# Side-chain replacements in a minibinder for sulfite reductase

The target is the flavoprotein alpha-component of NADPH-dependent sulfite reductase from Pseudoalteromonas, possibly just one domain of it.

Target sequence: MKNLSIIVGSQMGSAEYVAEQIQEALVEHDIHATVHEHPVLSEIKDNAWLICTSTHGAGELPDNIQSFASDLAEVAQLTHLTYAVIGLGDSSYDQFNQAAKELDQHLASKGAVKLVDRLEVDAQSEELPEDIALAWLPQLLAKL

The site includes the loop around M12, the helix carrying S14, E16, Y17 and E20, and a largely acidic stretch from A123 to D131.

The binder is a helical protein of 75 residues with this starting sequence: NYKEEKIRKFAEFALRKKVEELEKNGENFSDKLLNDPEYASELYKEMLRFAKNPKLFEIFGDVLKEILEEVEEKQ

Backbone model:
């Protein structure tokens, strides 16, 4: 059984909802996923991460993940970490998916290994965010 | 329809999470909305940002009303 930490940045619960739908789907693939709604870096023990975050304000991180991101900035290297990122955004704004993009770049800059290209979920889509994420999930599963 | 059903499920999820977080802090959701105008205003703004058309906003409002009735019955 593989273990995955799903790290959530959300203000209205949209990213959290997507994360919980993914967690449920992963049971069928013998992957135990822990959803971190208020992530604390020192408490996350898994070496495989899925970041699932929205963007707020002028490209800012959601409130619940700001402390996690500040702690992450202090880490010298993450060379043993594998990860993927799901961003929830709205392409009608200039700062489309900025929070997810910055976290992705930050992890890569510290040596973490990206498993798949970041998924950019767009609120302008006619598809629901959770359906887009579940349709994408097989790409991640192929690399886990 | 399928989209409306899914939005209703999300609205229930999101709003019940807010109730749960307030209750962890010893706060009542109905009292919070009544007595904290800034909290109520931020909730309304979040509903508007998520619901991009009147039908989706109406669904959120219907779910909010149902949850408030449940919380008030517990008092």

All structures and effects on binding described here are computed, not measured. Every replacement is in the binder, and each variant is built on and compared with the incumbent, the best design so far.

## K18Q

Binder K18, in helix 1, lies against target M12. What happens when it becomes glutamine?

Computed binding goes up, and K18Q is carried forward. Q18 only grazes target Q11 and M12, but binder Y39 now meets M12 and binder R49 forms a salt bridge with target D90. The benefit may come from this rearrangement, or from removing a charge beside a hydrophobic side chain.

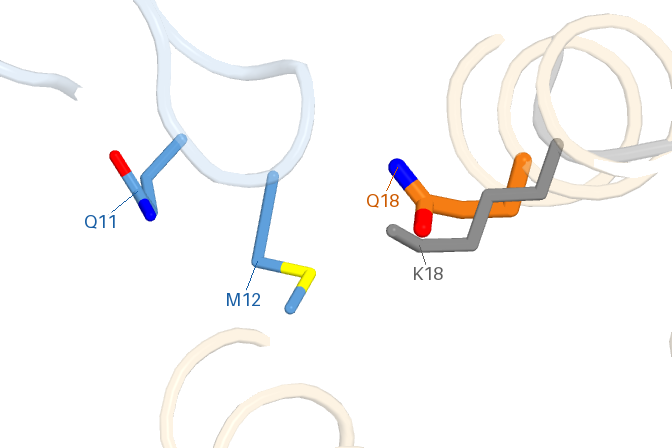
K18Q near target Q11 and M12, with the old side chain gray, the new one orange and target residues blue. Throughout, dashed lines are the polar contacts of just the one model drawn; the text goes by what most predictions agree on, which may be fewer bonds.

## F13M

Binder F13, in helix 1, covers target E16, Y17 and E20. Can methionine take its place?

The variant is predicted to bind far more weakly. It has no reliable modelled placement on the target, which suggests that a flexible chain cannot supply the ring's broad, rigid surface.

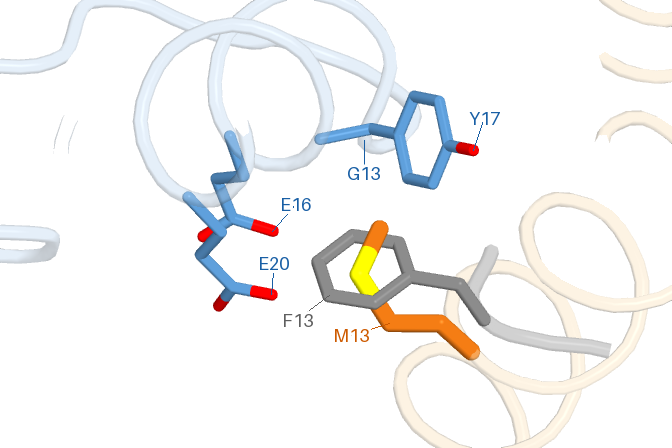
F13M with target G13, E16, Y17 and E20.

## F50Y

Binder F50, in helix 3, rests on target P129. What does adding a hydroxyl do?

F50Y is predicted to improve binding and joins the incumbent. Y50 contacts target L128, P129 and E130 and hydrogen-bonds to E130. Tyrosine probably suits this spot because it offers both a ring for the nonpolar residues and a donor for the carboxylate.

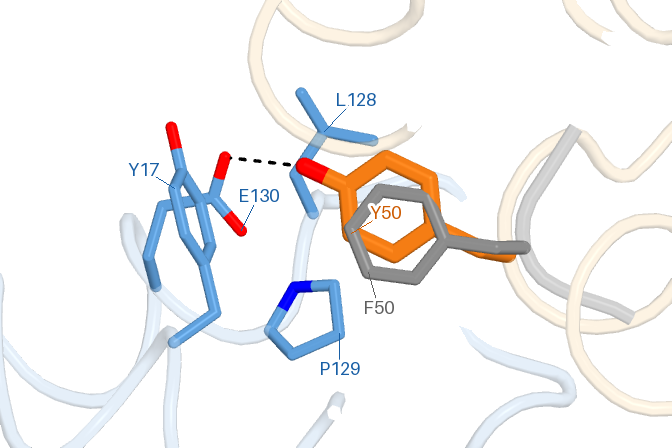
F50Y with target Y17, L128, P129 and E130.

## N1S/A14I/Y39F

Binder N1 has no steady target contact, A14 in helix 1 grazes target M12, and Y39 in helix 3 leans on M12. How do serine, isoleucine and phenylalanine fare together?

The variant outperforms in silico and becomes the incumbent. S1 stays clear of the target, F39 keeps the M12 contact, and I14 sits against target G13. Binder Q18 and E46 gain hydrogen bonds to the backbone of target M12 and S14, respectively. Isoleucine may fill space left by glycine's lack of a side chain, though no single replacement can be credited.

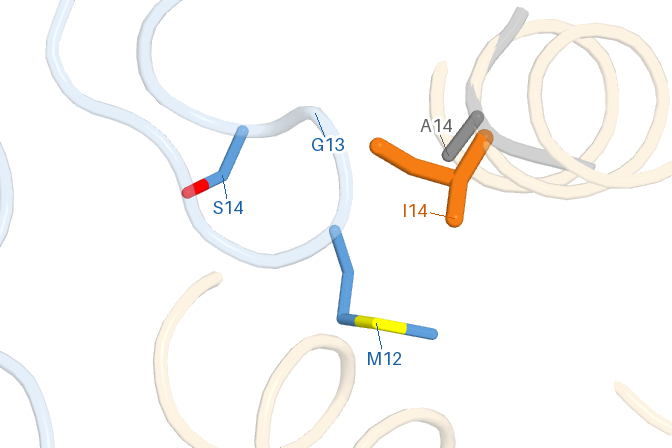
A14I with target M12, G13 and S14.

## F10I/Q18M/E46L

Binder F10, in helix 1, contacts target S14 and Y17. Binder Q18 hydrogen-bonds to the target M12 backbone, and E46, in helix 3, to target S14. What if all three become aliphatic?

Computed binding goes down sharply. I10 touches target Y17, L128 and E130, while M18 and L46 touch M12 without the hydrogen bonds. Binder K17 also loses its salt bridge to target E16. The missing ring, the missing polar contacts or both could be responsible.

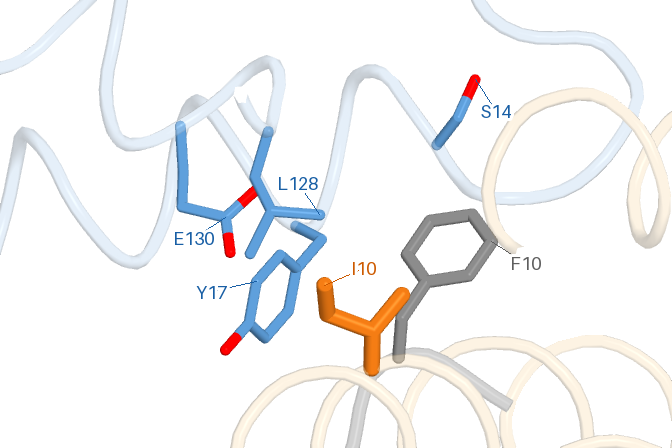
F10I with target S14, Y17, L128 and E130.

## K3L

Binder K3, in helix 1, hydrogen-bonds to the backbone of target E126. How does leucine compare?

Predicted binding is about the same, so K3 stays. L3 lies against target L128, perhaps trading a polar contact for a nonpolar one of similar worth.

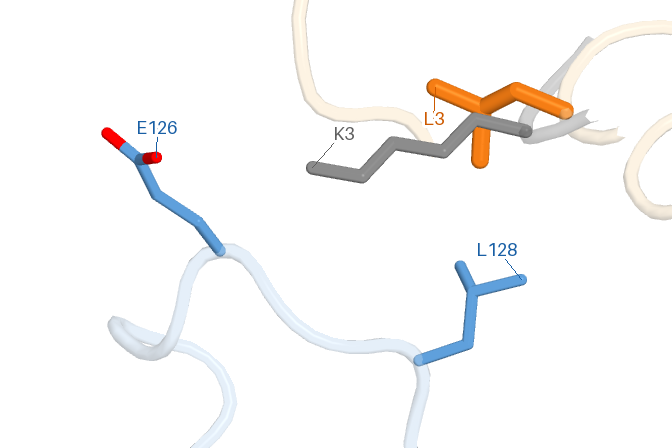
K3L with target E126 and L128.

## K9Q/L48A/A51F

Binder K9, in helix 1, grazes target Y17, and A51, in a loop, grazes target L128. Binder L48, in helix 3, has no steady contact. What follows from replacing these peripheral residues?

The variant is predicted to bind worse. Q9 still skims Y17, and neither A48 nor F51 engages the target. Binder Y50 loses some contact with target E130, and binder E42 leaves target M12, so the cost may be indirect.

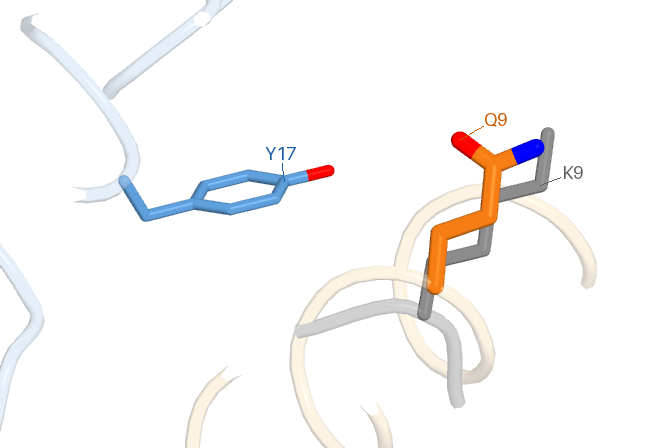
K9Q with target Y17.

## K6F/Y50F

Binder K6, in helix 1, lies along target L128 and E130, while binder Y50 hydrogen-bonds to E130. How does phenylalanine do at both positions?

The pair is predicted to impair binding severely. F6 contacts target Y17, L128 and P129, and F50 contacts A123 and P129. Neither holds E130, plausibly because a bare ring cannot donate a hydrogen bond. Reversing F50Y probably contributes, leaving the share of K6F unknown.

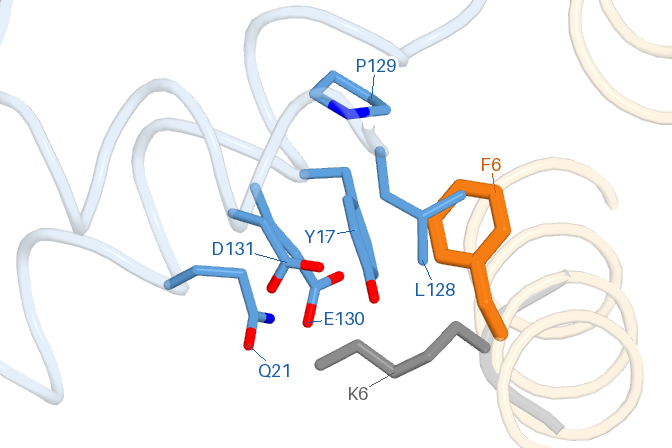
K6F with target Y17, Q21, L128, P129, E130 and D131.

## F10V/I14Q/Y50H

Binder F10 touches target S14 and Y17, I14 touches target G13, and Y50 spans target L128 to E130. What do valine, glutamine and histidine make of these sites?

The variant underperforms in silico by a wide margin. V10 touches only Y17, and H50 has no steady contact. Q14 gains a hydrogen bond to the target M12 backbone, but binder Q18 loses its own. Giving up two large rings is a likely cause, though the effects cannot be separated.

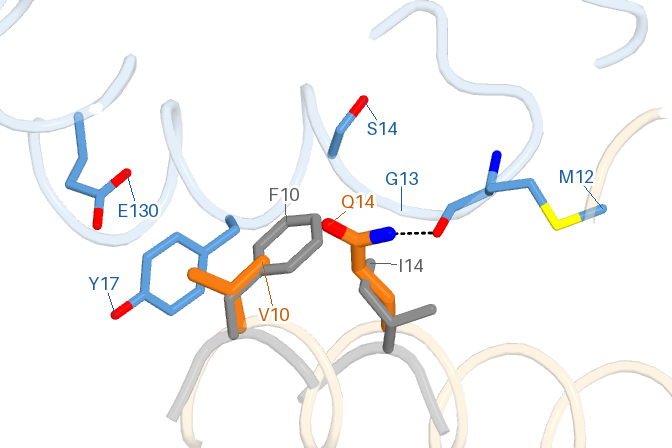
I14Q and F10V with target M12, G13, S14, Y17 and E130.

## R49K

Binder R49, in helix 3, only brushes target T55 and A123. Does lysine change anything?

Computed binding holds roughly level, and R49 stays. K49 hydrogen-bonds to the T55 backbone, and binder E46 adds bonds to target S10 and the M12 backbone. Extra hydrogen bonds need not pay, perhaps because they replace bonds to water.

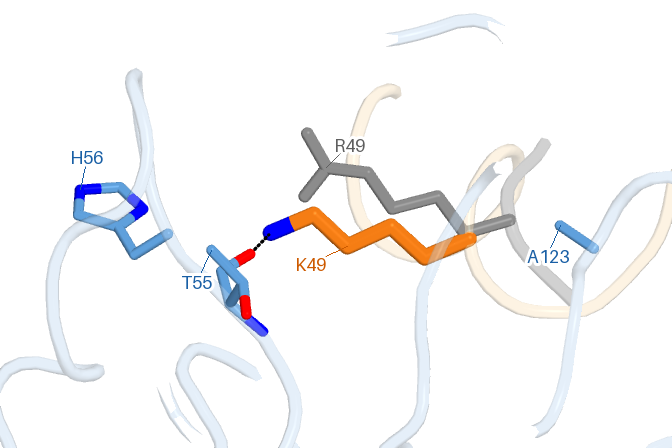
R49K with target T55, H56 and A123.

## K6Q

Binder K6 runs alongside target L128 and E130. What happens with a neutral glutamine?

The variant is predicted to bind about as well and is not adopted. Q6 keeps the L128 contact, suggesting that a fairly long side chain matters more here than a positive charge.

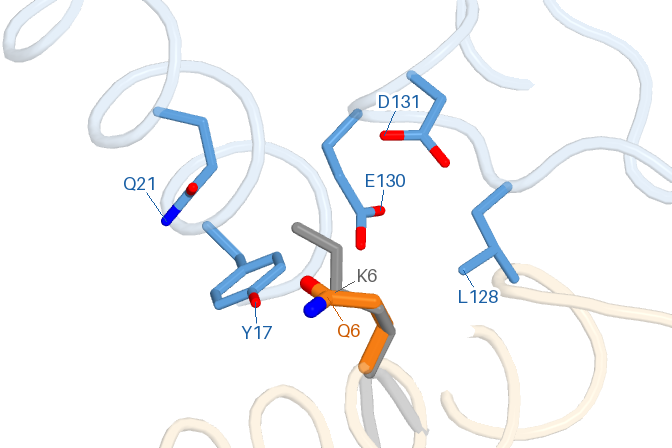
K6Q with target Y17, Q21, L128, E130 and D131.

## F13N

The ring of binder F13 lies across target E16, Y17 and E20. How does a small, polar asparagine fare?

Computed binding goes down. N13 touches Y17 and hydrogen-bonds to E20 but no longer covers E16. As with methionine, losing the ring is the likely cost, and the new bond does not appear to repay it.

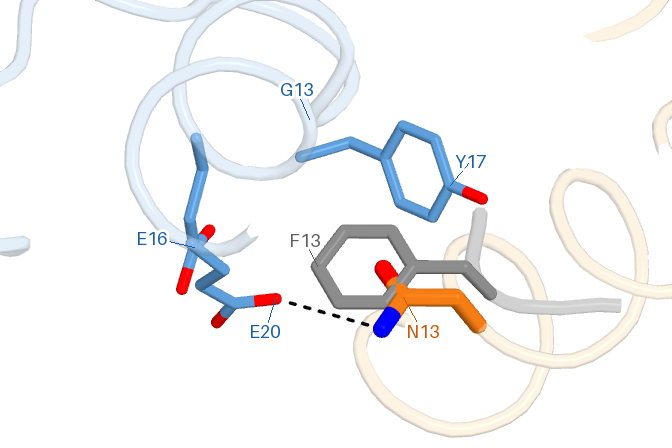
F13N with target G13, E16, Y17 and E20.

## E46L/L48E

Binder E46 contacts target M12 and hydrogen-bonds to the side chain and backbone of target S14, while binder L48 has no steady contact. What if they swap identities?

The two designs perform about equally in silico, so the incumbent stands. L46 touches S14 without hydrogen bonds, and E48 stays off the interface. The E46 bonds seem dispensable, although new contacts elsewhere, including a salt bridge from binder K6 to target D131, may compensate.

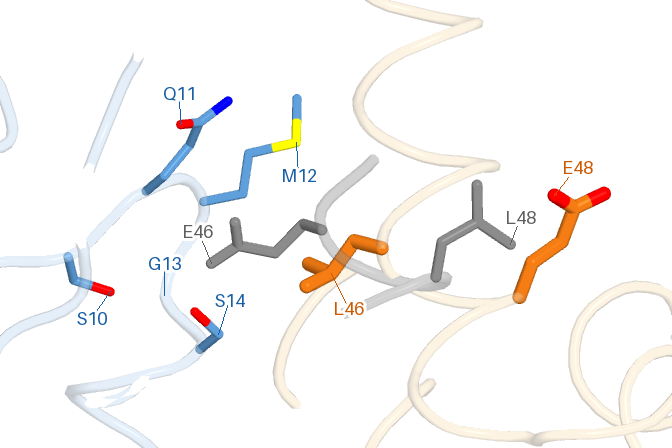
E46L and L48E with target S10, Q11, M12, G13 and S14.

## F10H

Binder F10 sits against target S14 and Y17. What does a smaller, polar ring do there?

F10H is predicted to bind more weakly. H10 keeps the Y17 contact and hydrogen-bonds to target S14 and E130, but binder Y50 loses its hold on E130. Histidine may compete for that carboxylate while offering less nonpolar surface. A preference for phenylalanine would also fit the variants containing I10 and V10.

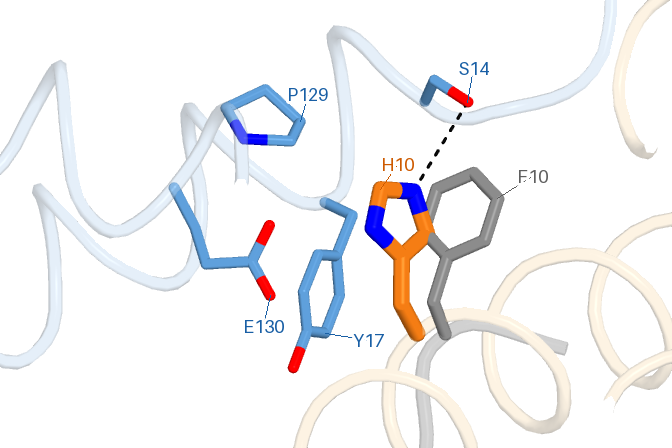
F10H with target S14, Y17, P129 and E130.

## I14L/Q18K

Binder I14 rests on target G13, and Q18 hydrogen-bonds to the target M12 backbone. How do leucine and the original lysine compare?

Together they are predicted to impair binding. L14 only skims M12 and G13, and K18 touches M12 without the hydrogen bond. Undoing K18Q could be enough to explain this, though leucine's different branching may also fit less well.

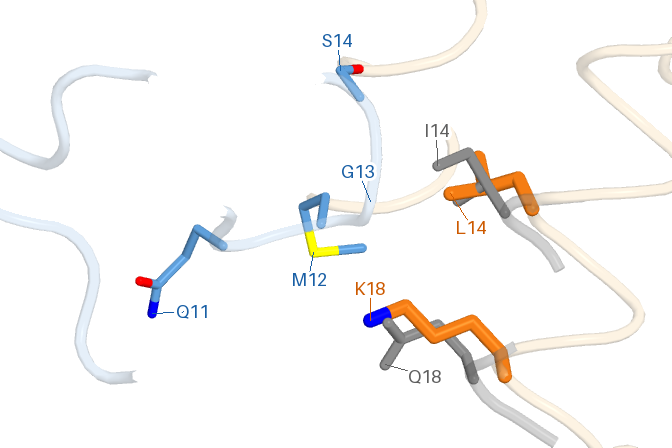
I14L and Q18K with target Q11, M12, G13 and S14.

## K6G

Binder K6 contacts target L128 and E130. What if its side chain is removed?

The variant is predicted to bind much worse. G6 makes only glancing contact with target Y17, L128 and E130. Since glutamine is tolerated, lost packing and glycine's tendency to destabilize helices are likelier causes than lost charge.

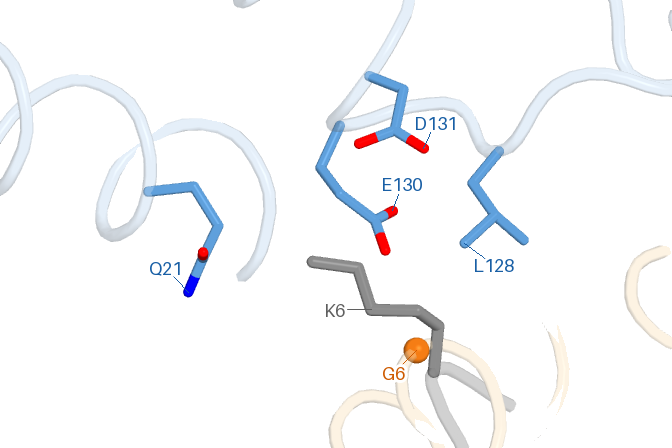
K6G with target Q21, L128, E130 and D131.

## K9P

Binder K9 makes only light contact with target Y17. What does proline do at this point in helix 1?

K9P underperforms in silico. P9 still grazes Y17, but binder K6 loses target L128 and E130, and binder K3 loses its bond to target E126. Proline lacks a backbone amide hydrogen and probably distorts the start of the helix.

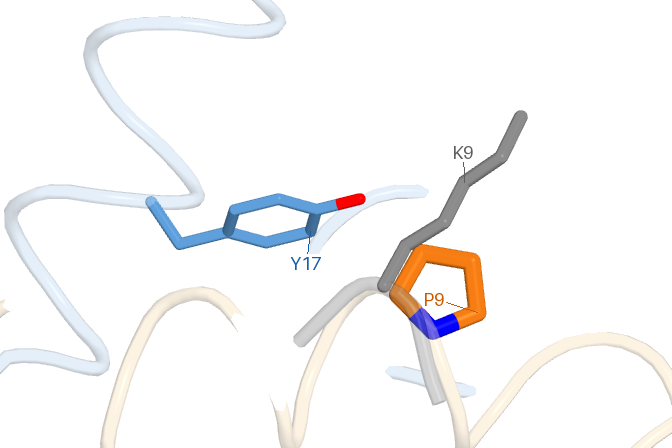
K9P with target Y17.

## R49Q/E69K

Binder R49 grazes target T55 and A123, and E69, in helix 4, has no steady contact. What is the effect of glutamine and lysine, respectively?

The variant is predicted to bind more tightly and becomes the incumbent. Q49 hydrogen-bonds to the T55 backbone, binder E46 bonds to the target M12 backbone, and K69 stays off the interface. R49K makes both bonds without a predicted gain, so these contacts do not explain the result, and neither replacement can be singled out.

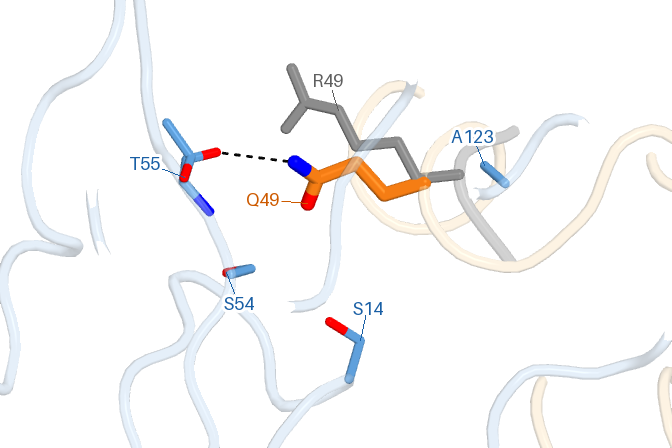
R49Q with target S14, S54, T55 and A123.

## The resulting design

The best design overall carries N1S/A14I/K18Q/Y39F/R49Q/F50Y/E69K. It is predicted to bind far better than the start, with a confidently modelled interface.

Final sequence: SYKEEKIRKFAEFILRKQVEELEKNGENFSDKLLNDPEFASELYKEMLQYAKNPKLFEIFGDVLKEILKEVEEKQ

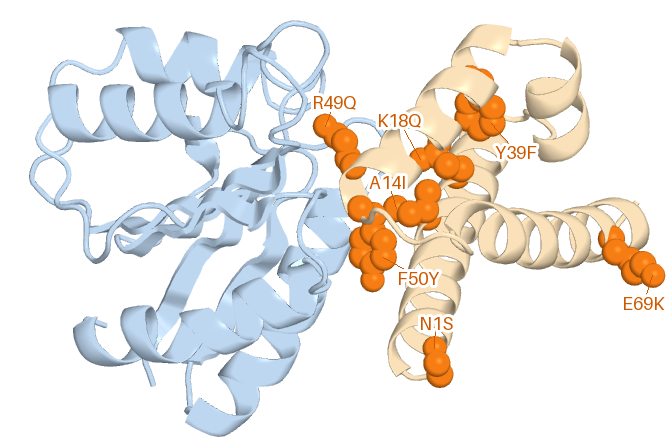
The whole final complex, with the target pale blue, the binder pale orange and side chains that differ from the start as orange spheres.

## What this target wants from a binder

The predictions favor aromatic rings at three binder positions: F10 against target S14 and Y17, F13 across target E16, Y17 and E20, and Y50 over target L128 to E130, with its hydroxyl bonded to E130. Binder position 6 does well with a long side chain reaching target L128, either lysine or glutamine.

Around target M12, they favor glutamine over lysine at binder position 18. In the final model, binder F39, E42, L43 and E46 also surround M12, I14 covers target G13, and binder K17 forms salt bridges with target E16 and E37. I14, F39 and Q49 are supported only as parts of combined replacements, while binder positions 3, 46 and 49 appear to tolerate some variety.

The predictions argue against replacing the three rings with smaller or flexible side chains, against glycine or proline within helix 1, and against giving up close packing merely to add a hydrogen bond.